Target: tritrans,polycis-undecaprenyl-diphosphate synthase (geranylgeranyl-diphosphate specific) from Candidatus Micrarchaeota, possibly one domain of it: MESNIEAIPENVGLIPDGNRRWAKTHKMDLLRGYDAGINKFLDFSLWLRDFGAKTLTVWALSTENIKNRKKNELNALYKLYIKTTKDKRALGIIRDNKVKIRVIGNMNLLPDKVRNALKGLEHDTRNNKGFKINLLIGYGGRDDIIYAFKKFYAHAMKIGRRIAVNEDVLRSSLRTYAVPDPDLVIRTSGEMRLSGFLPWQTAYSELYFAEKYWPEFQIDDLKKALTEFQKRKRRYGK

Starting binder, a nanobody numbered sequentially from its first residue: EVQLVESGGGVVQPGGSLRLSCVASRIIGGIKPMAWYRQTPGNQRDWLATISSSGGTIYADSVKGRFTVSRDNAKNTVYLQMNSLRPEDTALYYCRDGWDGYWGQGTLVTVSS

Structure prediction before any mutation:
Amino acid sequence: MESNIEAIPENVGLIPDGNRRWAKTHKMDLLRGYDAGINKFLDFSLWLRDFGAKTLTVWALSTENIKNRKKNELNALYKLYIKTTKDKRALGIIRDNKVKIRVIGNMNLLPDKVRNALKGLEHDTRNNKGFKINLLIGYGGRDDIIYAFKKFYAHAMKIGRRIAVNEDVLRSSLRTYAVPDPDLVIRTSGEMRLSGFLPWQTAYSELYFAEKYWPEFQIDDLKKALTEFQKRKRRYGK
Amino acid sequence: EVQLVESGGGVVQPGGSLRLSCVASRIIGGIKPMAWYRQTPGNQRDWLATISSSGGTIYADSVKGRFTVSRDNAKNTVYLQMNSLRPEDTALYYCRDGWDGYWGQGTLVTVSS
């Protein structure tokens, strides 16, 4: 059955924006804002899984964030990510839902401790066959496309002949080769743009932009996004 | 194999009510999200409502406020309470497993004066 049969987006992309602004508005330090954002991500993952989605791809840290944010802010965020990989609630969700974690991005941009903690979690969950979470960290969409081109070029040079370029070859060369095309992308904090989130994979995605800052996002907001997704699917791509 | 069986269909006057049931005869592996659809001859199946494994619900605009989905996990059953029925609600009604995509055989609802 074709385009109108699926009630729920199978693959969801998430751009969880507004943690810093939320912290400032509530006169909290940034660490509390990031912590609130991580706890919201755990809630959202369960809500989405419970509705029947199979894959969630989240933009956890961009290449631009790493370049432009102050070192002490980044170090605090890295500590929270490491803490989350050992957190009882997070590990419980992973165990109970057989969650498979992938960590995708330019790993050379991350300090050893956070890289090793995240890749350790990826390794520990590699054989899980349940809900899938792709963490994009040290990730930028343009970097991903350039990476794919360099990988293809290096392969062609090694073989010493021309290789056909097509969609399958490009996709397989991306850092994000294992990320399925999102059916729905949700971005919070009112910005109505993708900012380089999965530029290849989002070519045909439905886009939903919520006004709330990420820590304020609730299950009713997810219900609205899912309902809107179904309305758009019924229109046959109109 | 898992088998989903809808029941509760029938003939009802406009403005009337019916309650449909969807029973899983062999569910293995726990509580799953479930959805209701309907189909008229010559048309695709239309999504009506989804209930998550934790009881959250979403509805199509065409039925919101008139239909209510609920579940009884002890009985492996999902319900569709249909109120204020209209002739355009006449259709074959299906339930669907939201994770594995299994379909039931459907139950016919006819709304006629």

Every structure and every binding outcome below is computed; nothing here has been measured.

## Round 1: T50Q and W99H

This round changes Thr50 in CDR2 to Gln and Trp99 in CDR3 to His. The pair ranks far worse in silico than the starting design, which remains the incumbent. In the incumbent, Thr50 packs against target Ile8. Trp99 packs on target Arg49 and Gly52, its side chain hydrogen-bonds to the backbone of Arg49, and its own backbone hydrogen-bonds to Lys54. The model cannot place the variant reliably, so its new contacts can't be read. His is smaller than Trp and may fill that surface less well, though T50Q could share the blame.

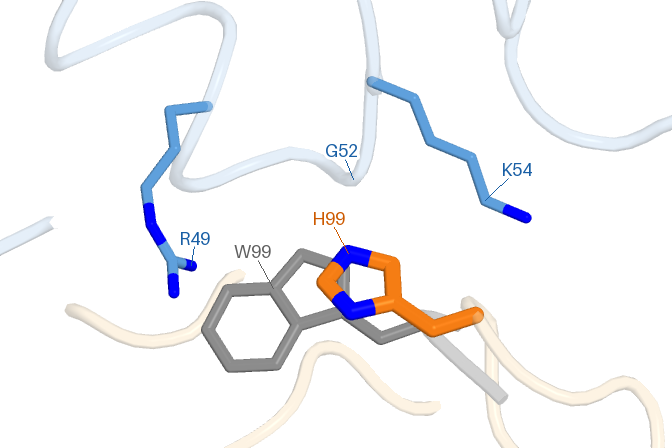
W99H beside target Arg49, Gly52 and Lys54, with the old side chain in gray, the new one in orange and the target in blue. These views use one predicted model apiece and draw its polar contacts as dashes; the text goes by what most predictions agree on, which may be fewer bonds.

## Round 2: R96K and G98P

Both substitutions fall in CDR3: Arg96 becomes Lys and Gly98 becomes Pro. Together they underperform the incumbent by a wide margin in silico, and it stays. Arg96 forms a salt bridge with target Glu6, and Lys96 keeps it. Gly98 has only marginal contact with Gly52, and Pro98 has equally little with Lys54. Elsewhere, framework Trp103 loses its packing on Ile5. Pro is far more rigid than Gly, so a disturbed loop is one possible reason, but the contacts alone don't account for so large a drop.

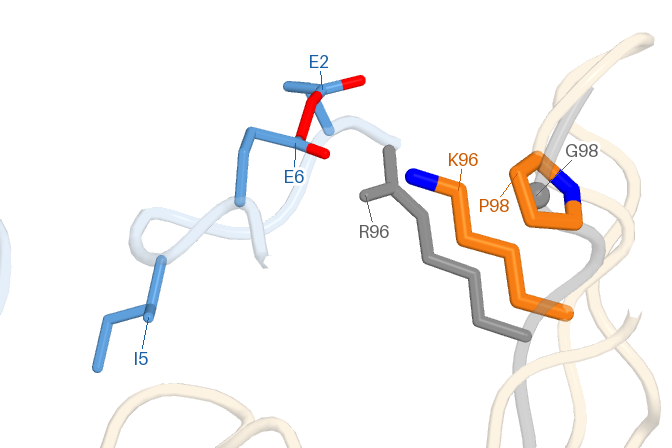
R96K and G98P near target Glu2, Ile5 and Glu6.

## Round 3: S52K, I58W and G98S

Here two CDR2 residues change, Ser52 to Lys and Ile58 to Trp, along with Gly98 to Ser in CDR3. The incumbent holds, because the triple ranks far worse in the predictions. Ser52 packs on target Asp50 and Phe51, while Ile58 sits against Phe51, Lys223 and Leu226. No trustworthy placement emerges for the variant. Trp is much bulkier than Ile, so crowding at 58 is plausible, but the round cannot separate the three changes.

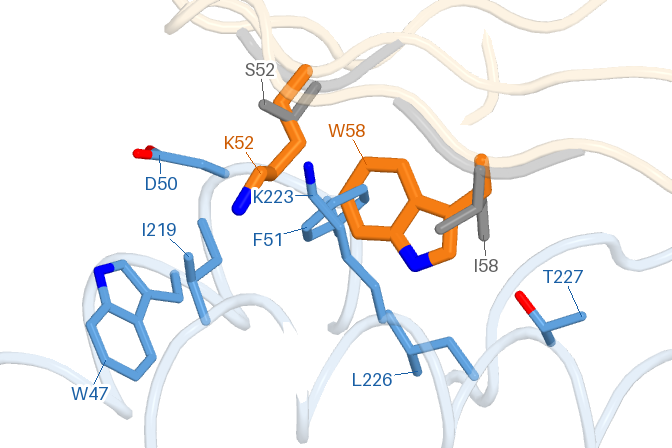
I58W and S52K laid onto the earlier design's pose, near target Asp50, Phe51, Lys223 and Leu226.

## Round 4: G56N, Y59H and R96A

Gly56 and Tyr59 in CDR2 become Asn and His, and Arg96 in CDR3 becomes Ala. This set also ranks far worse in silico, leaving the incumbent in place. Gly56 only grazes target Phe51 and Lys223, and Tyr59 only grazes Thr227, so neither has much contact to lose. Arg96 has its salt bridge with Glu6. Ala carries no charge and cannot form one, which may explain part of the fall, although the variant's pose is too uncertain to confirm it.

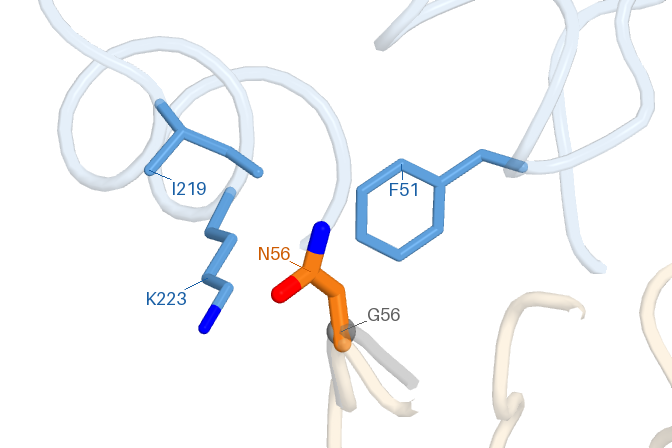
G56N laid onto the earlier design's pose, near target Phe51, Ile219 and Lys223.

## Round 5: S52I, S53T and I58V

All three substitutions are in CDR2: Ser52 to Ile, Ser53 to Thr and Ile58 to Val. The result underperforms the incumbent heavily in silico and is not carried forward. Ser53 makes a backbone-to-backbone hydrogen bond with target Asp50 and a further hydrogen bond to that residue. Ser52 packs on Asp50 and Phe51, and Ile58 on Phe51, Lys223 and Leu226. The variant has no dependable pose. Swapping polar Ser52 for greasy Ile beside charged Asp50 looks unfavorable, but that is only one candidate among three.

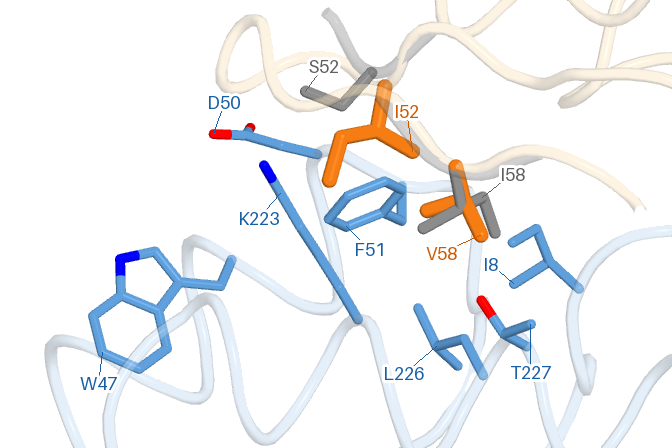
I58V and S52I laid onto the earlier design's pose, near target Ile8, Asp50, Phe51 and Leu226.

## Round 6: T50V and S53K

Thr50 becomes Val and Ser53 becomes Lys, both in CDR2. Predicted rank is essentially level with the incumbent, so the incumbent stays. Val50 packs on target Ile8 just as Thr50 did. Lys53 keeps the backbone pairing with Asp50 and packs on that residue, but gives up the other hydrogen bond. Around them, contacts trade: Tyr37 gains a hydrogen bond to Glu6 and loses one to the backbone of Ile5, Gln44 and Arg45 pick up Ile5, Trp103 lets go of it, and Trp99 loses its backbone bond to Lys54. Gains and losses seem roughly to cancel.

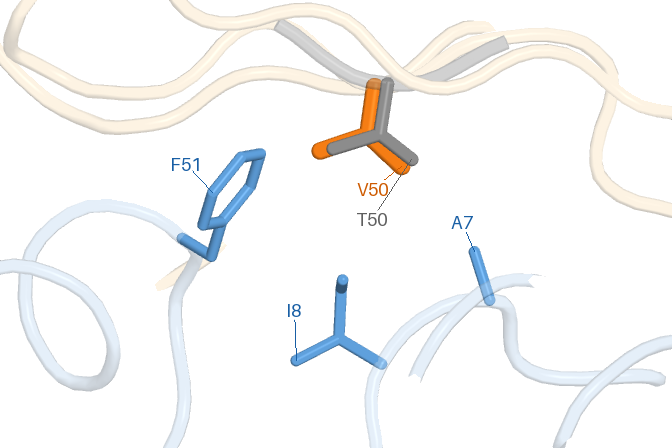
T50V near target Ala7, Ile8 and Phe51.

## Round 7: I58E and W99E

Glu replaces both Ile58 in CDR2 and Trp99 in CDR3. The double substitution ranks far worse in the predictions, and the incumbent is unchanged. Ile58 had been packed on target Phe51, Lys223 and Leu226, and Trp99 on Arg49 and Gly52. The model offers no reliable pose for the replacement. Glu could in principle attract the nearby Lys223 or Arg49, yet a charged side chain is likely a poor substitute for hydrophobic packing.

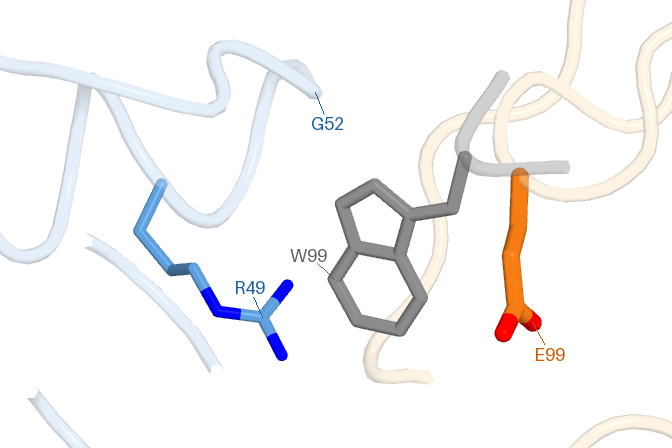
W99E laid onto the earlier design's pose, near target Arg49 and Gly52.

## Round 8: P33F, T57V and W99Y

Pro33 in CDR1 becomes Phe, Thr57 in CDR2 becomes Val, and Trp99 in CDR3 becomes Tyr. In silico the trio falls far below the incumbent, which survives again. Phe33 keeps Pro33's packing on target Phe51 and Gly52 and adds Ile8. Val57 grazes the same residues as Thr57. Tyr99, however, packs only on Lys54, without Trp99's listed contacts to Arg49 and Gly52, and Arg96 loses its salt bridge with Glu6. These losses probably outweigh the gain at 33; Tyr is aromatic but smaller than Trp.

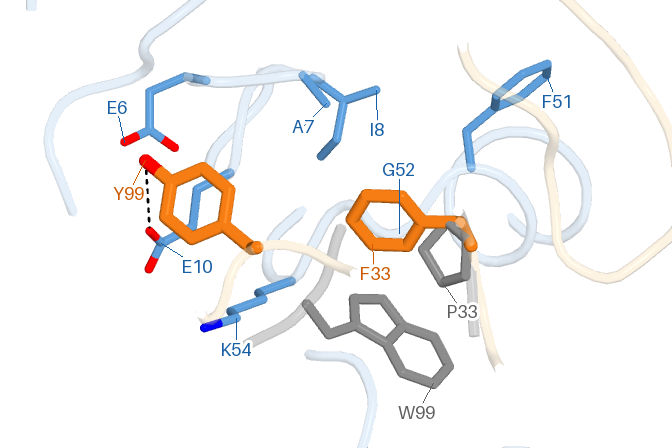
W99Y and P33F, with the old binder laid onto the new pose, near target Glu6, Ile8, Phe51, Gly52 and Lys54.

## Round 9: S53H, S54N and W99D

Ser53 and Ser54 in CDR2 become His and Asn, while Trp99 in CDR3 becomes Asp. The incumbent stays, since this combination ranks far worse in silico. Both serines hydrogen-bond to target Asp50, and Trp99 covers Arg49 and Gly52. With no credible pose for the variant, the fate of those contacts is unknown. Asp is small and charged, so losing Trp's broad hydrophobic surface is a reasonable suspicion.

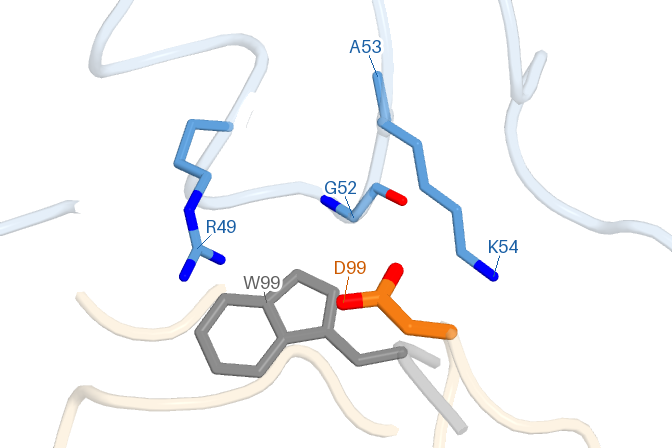
W99D laid onto the earlier design's pose, near target Arg49, Gly52 and Lys54.

## Round 10: S54K and G56Y

Two CDR2 residues change: Ser54 to Lys and Gly56 to Tyr. The pair outperforms the incumbent in silico and becomes the new incumbent. Ser54's hydrogen bond to target Asp50 gives way to packing by Lys54 on the same residue. Where Gly56 only grazed the target, Tyr56 packs on Phe51 and Ile219, and the backbone of Thr57 gains a hydrogen bond to Lys223. The added aromatic surface likely helps, though the round doesn't isolate it from the new Lys.

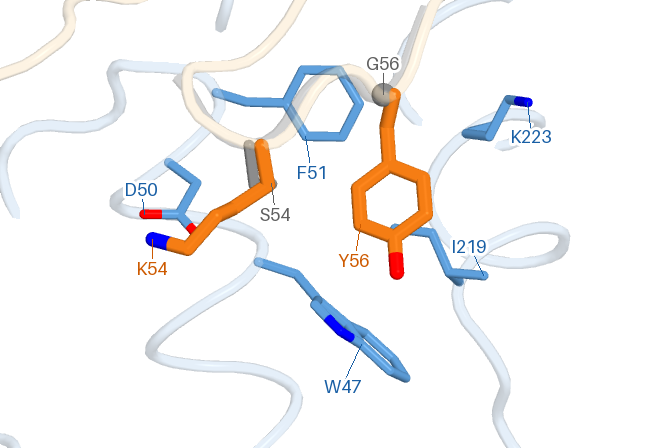
G56Y and S54K near target Asp50, Phe51, Ile219 and Lys223.

## Round 11: P33G, T50A and R96K

Pro33 in CDR1 becomes Gly, Thr50 in CDR2 becomes Ala, and Arg96 in CDR3 becomes Lys. Measured against the new incumbent, the triple ranks far worse in the predictions and is dropped. Pro33 packs on target Phe51, Thr50 on Ile8, and Arg96 pairs with Glu6. No reliable pose is available. Gly and Ala offer less side chain to pack with, which may weaken this patch, but the three changes can't be untangled.

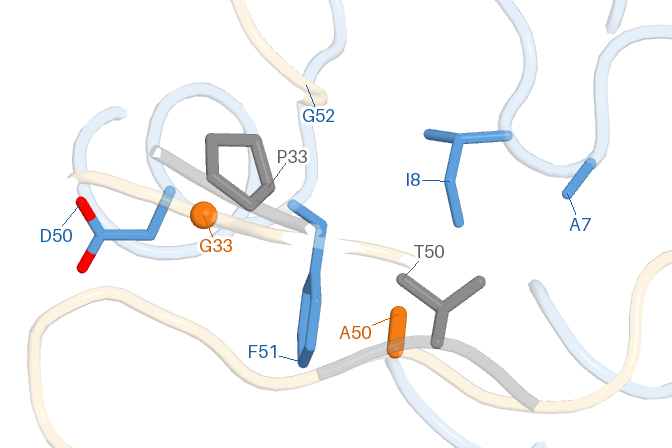
P33G and T50A near target Ile8, Asp50, Phe51 and Gly52.

## Round 12: S53D and T57I

In CDR2, Ser53 becomes Asp and Thr57 becomes Ile. This pair underperforms the incumbent by a large margin in silico, so nothing changes. Asp53 keeps the backbone pairing with target Asp50 and gains a salt bridge with Arg49, but it also brings a negative charge close to Asp50's own. Ile57 retains the backbone hydrogen bond to Lys223. Repulsion between the two acids is the likeliest visible cause, although T57I is not cleared.

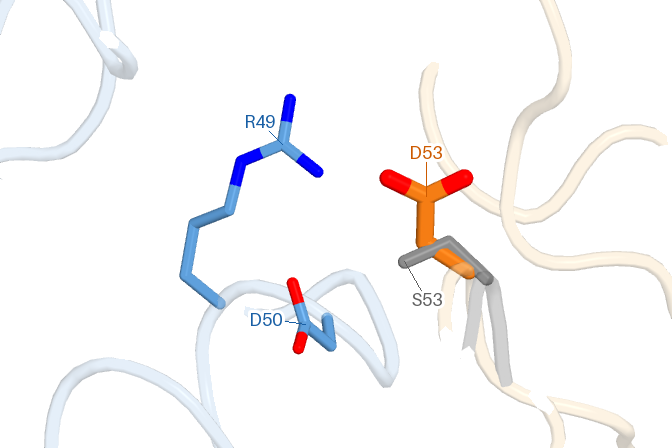
S53D near target Arg49 and Asp50.

## Round 13: S53R and I58D

Ser53 becomes Arg and Ile58 becomes Asp, both in CDR2. The double ranks far worse in silico, and the incumbent remains. Ser53 is hydrogen-bonded to target Asp50, while Ile58 packs on Phe51 and Lys223. The variant's pose can't be trusted. Arg at least has a charge opposite to Asp50, so the loss of a hydrophobic side chain at 58 may matter more.

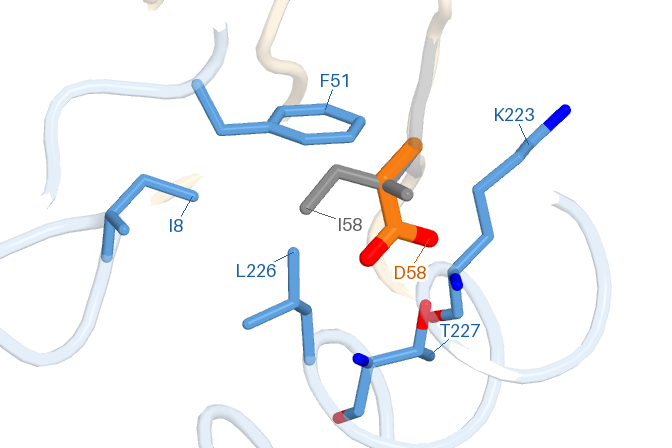
I58D laid onto the earlier design's pose, near target Phe51, Lys223 and Leu226.

## Round 14: P33L, I58Y and W99N

Each CDR takes one substitution: Pro33 to Leu, Ile58 to Tyr and Trp99 to Asn. Predicted rank drops far below the incumbent, which is kept. At stake are Pro33's packing on target Phe51, Ile58's on Phe51 and Lys223, and Trp99's contacts with Arg49, Gly52 and Lys54. The model finds no dependable arrangement for the variant. Asn lacks Trp's large aromatic surface, a plausible but unisolated reason.

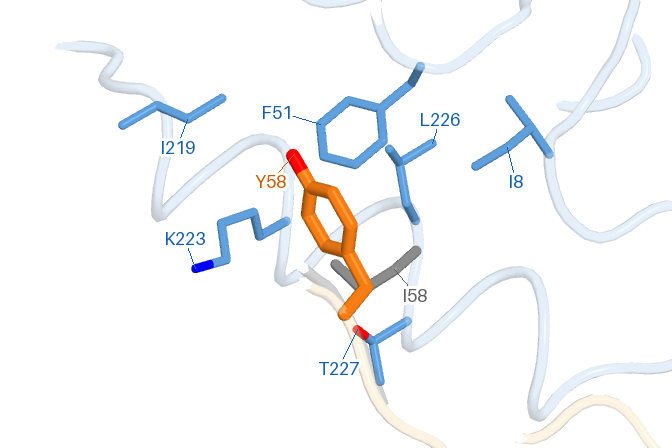
I58Y laid onto the earlier design's pose, near target Phe51, Ile219, Lys223 and Leu226.

## Round 15: K32R, S53T and G98L

Lys32 in CDR1 becomes Arg, Ser53 in CDR2 becomes Thr, and Gly98 in CDR3 becomes Leu. The trio ranks better than the incumbent in silico and replaces it. Residue 32 has no steady target contact before or after. Thr53 keeps both of Ser53's hydrogen-bonding interactions with target Asp50 and adds packing there. Leu98 packs on Ala7, where Gly98 barely met the target, and Tyr37 gains packing on Ile5, while Lys54 stops packing on Asp50. Extra hydrophobic contact is a likely contributor, with credit still shared.

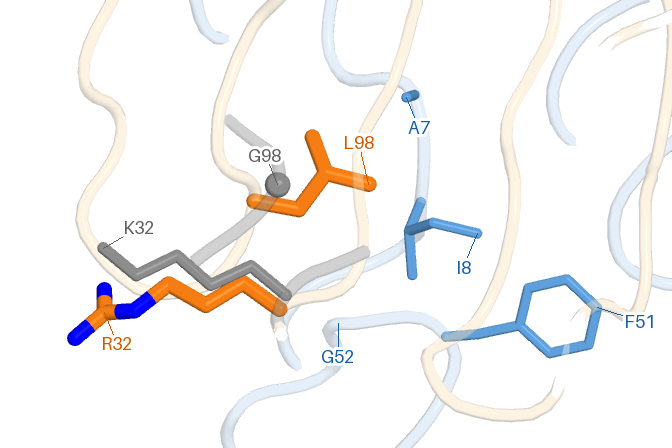
G98L and K32R near target Ala7, Ile8, Phe51 and Gly52.

## Round 16: Y56S and L98Y

Tyr56 in CDR2 becomes Ser, and Leu98 in CDR3 becomes Tyr. Together they rank far worse in silico, and the incumbent stands. Ser56 still packs on target Phe51 but loses Ile219. Tyr98 moves from Ala7 to Ile8. Pro33 loses Asp50, and the side-chain hydrogen bonds from Tyr37 to the backbone of Ala7 and from Trp99 to that of Arg49 disappear. Ser's smaller side chain may explain the lost packing at 56, but not necessarily the wider losses.

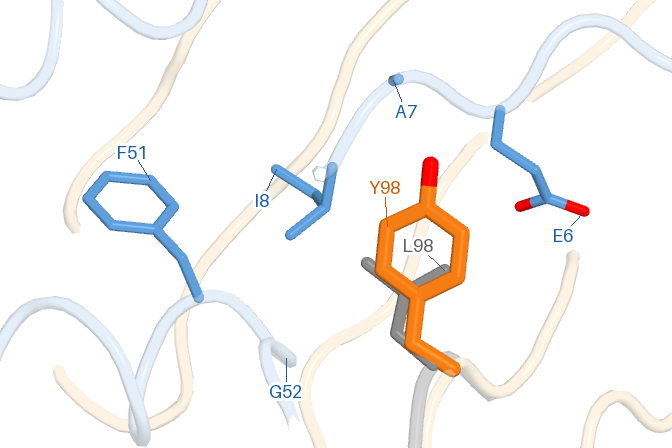
L98Y near target Glu6, Ala7, Ile8, Phe51 and Gly52.

## What this target wants from a binder

The overall best is the design from round 15, predicted to rank far better than the start: EVQLVESGGGVVQPGGSLRLSCVASRIIGGIRPMAWYRQTPGNQRDWLATISTKGYTIYADSVKGRFTVSRDNAKNTVYLQMNSLRPEDTALYYCRDLWDGYWGQGTLVTVSS

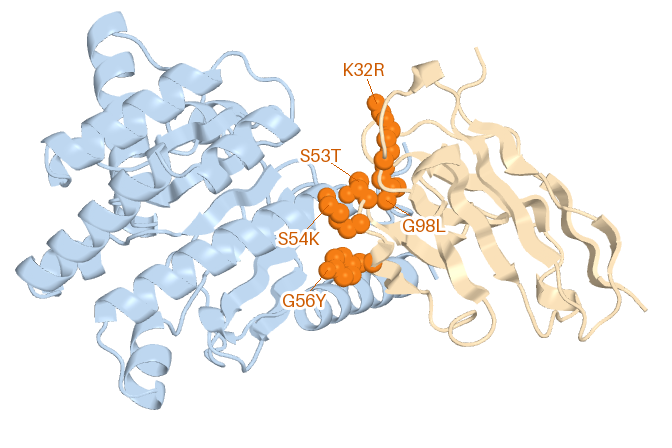
The whole final complex, with the target in pale blue, the binder in pale orange and the side chains that differ from the start as orange spheres.

The predictions favor a large aromatic anchor at 99, against target Arg49 and Gly52: every set replacing Trp99 (with His, Glu, Tyr, Asp or Asn) ranks far worse. They also favor Ile at 58, since sets carrying Trp, Val, Tyr, Glu or Asp there all fail. None of these sets isolates its position.

Around target Asp50, the models favor Ser or Thr at 53 and avoid an added acid. Lys53 is tolerated alongside T50V. Lys54 forms a salt bridge with Asp50 in the final model, and Tyr56 reaches Phe51 and Ile219. Ser52 is best left alone, as both sets changing it do badly.

At 96, Arg pairs with Glu6. Lys can keep that bridge, but both sets containing it rank far worse. Leu suits 98 beside Ala7, whereas sets with Pro, Ser or Tyr there do poorly. Pro33 looks worth keeping, and position 50 accepts Thr or Val, while Gln and Ala appear only in failing sets.

The framework contributes too, through Tyr37 and Trp103 at Ile5, Trp47 at Ala7 and Gln230, and Asp61 paired with Lys231. None of these was varied, so their importance is inferred from contacts alone. Whether any of these designs really binds remains unknown.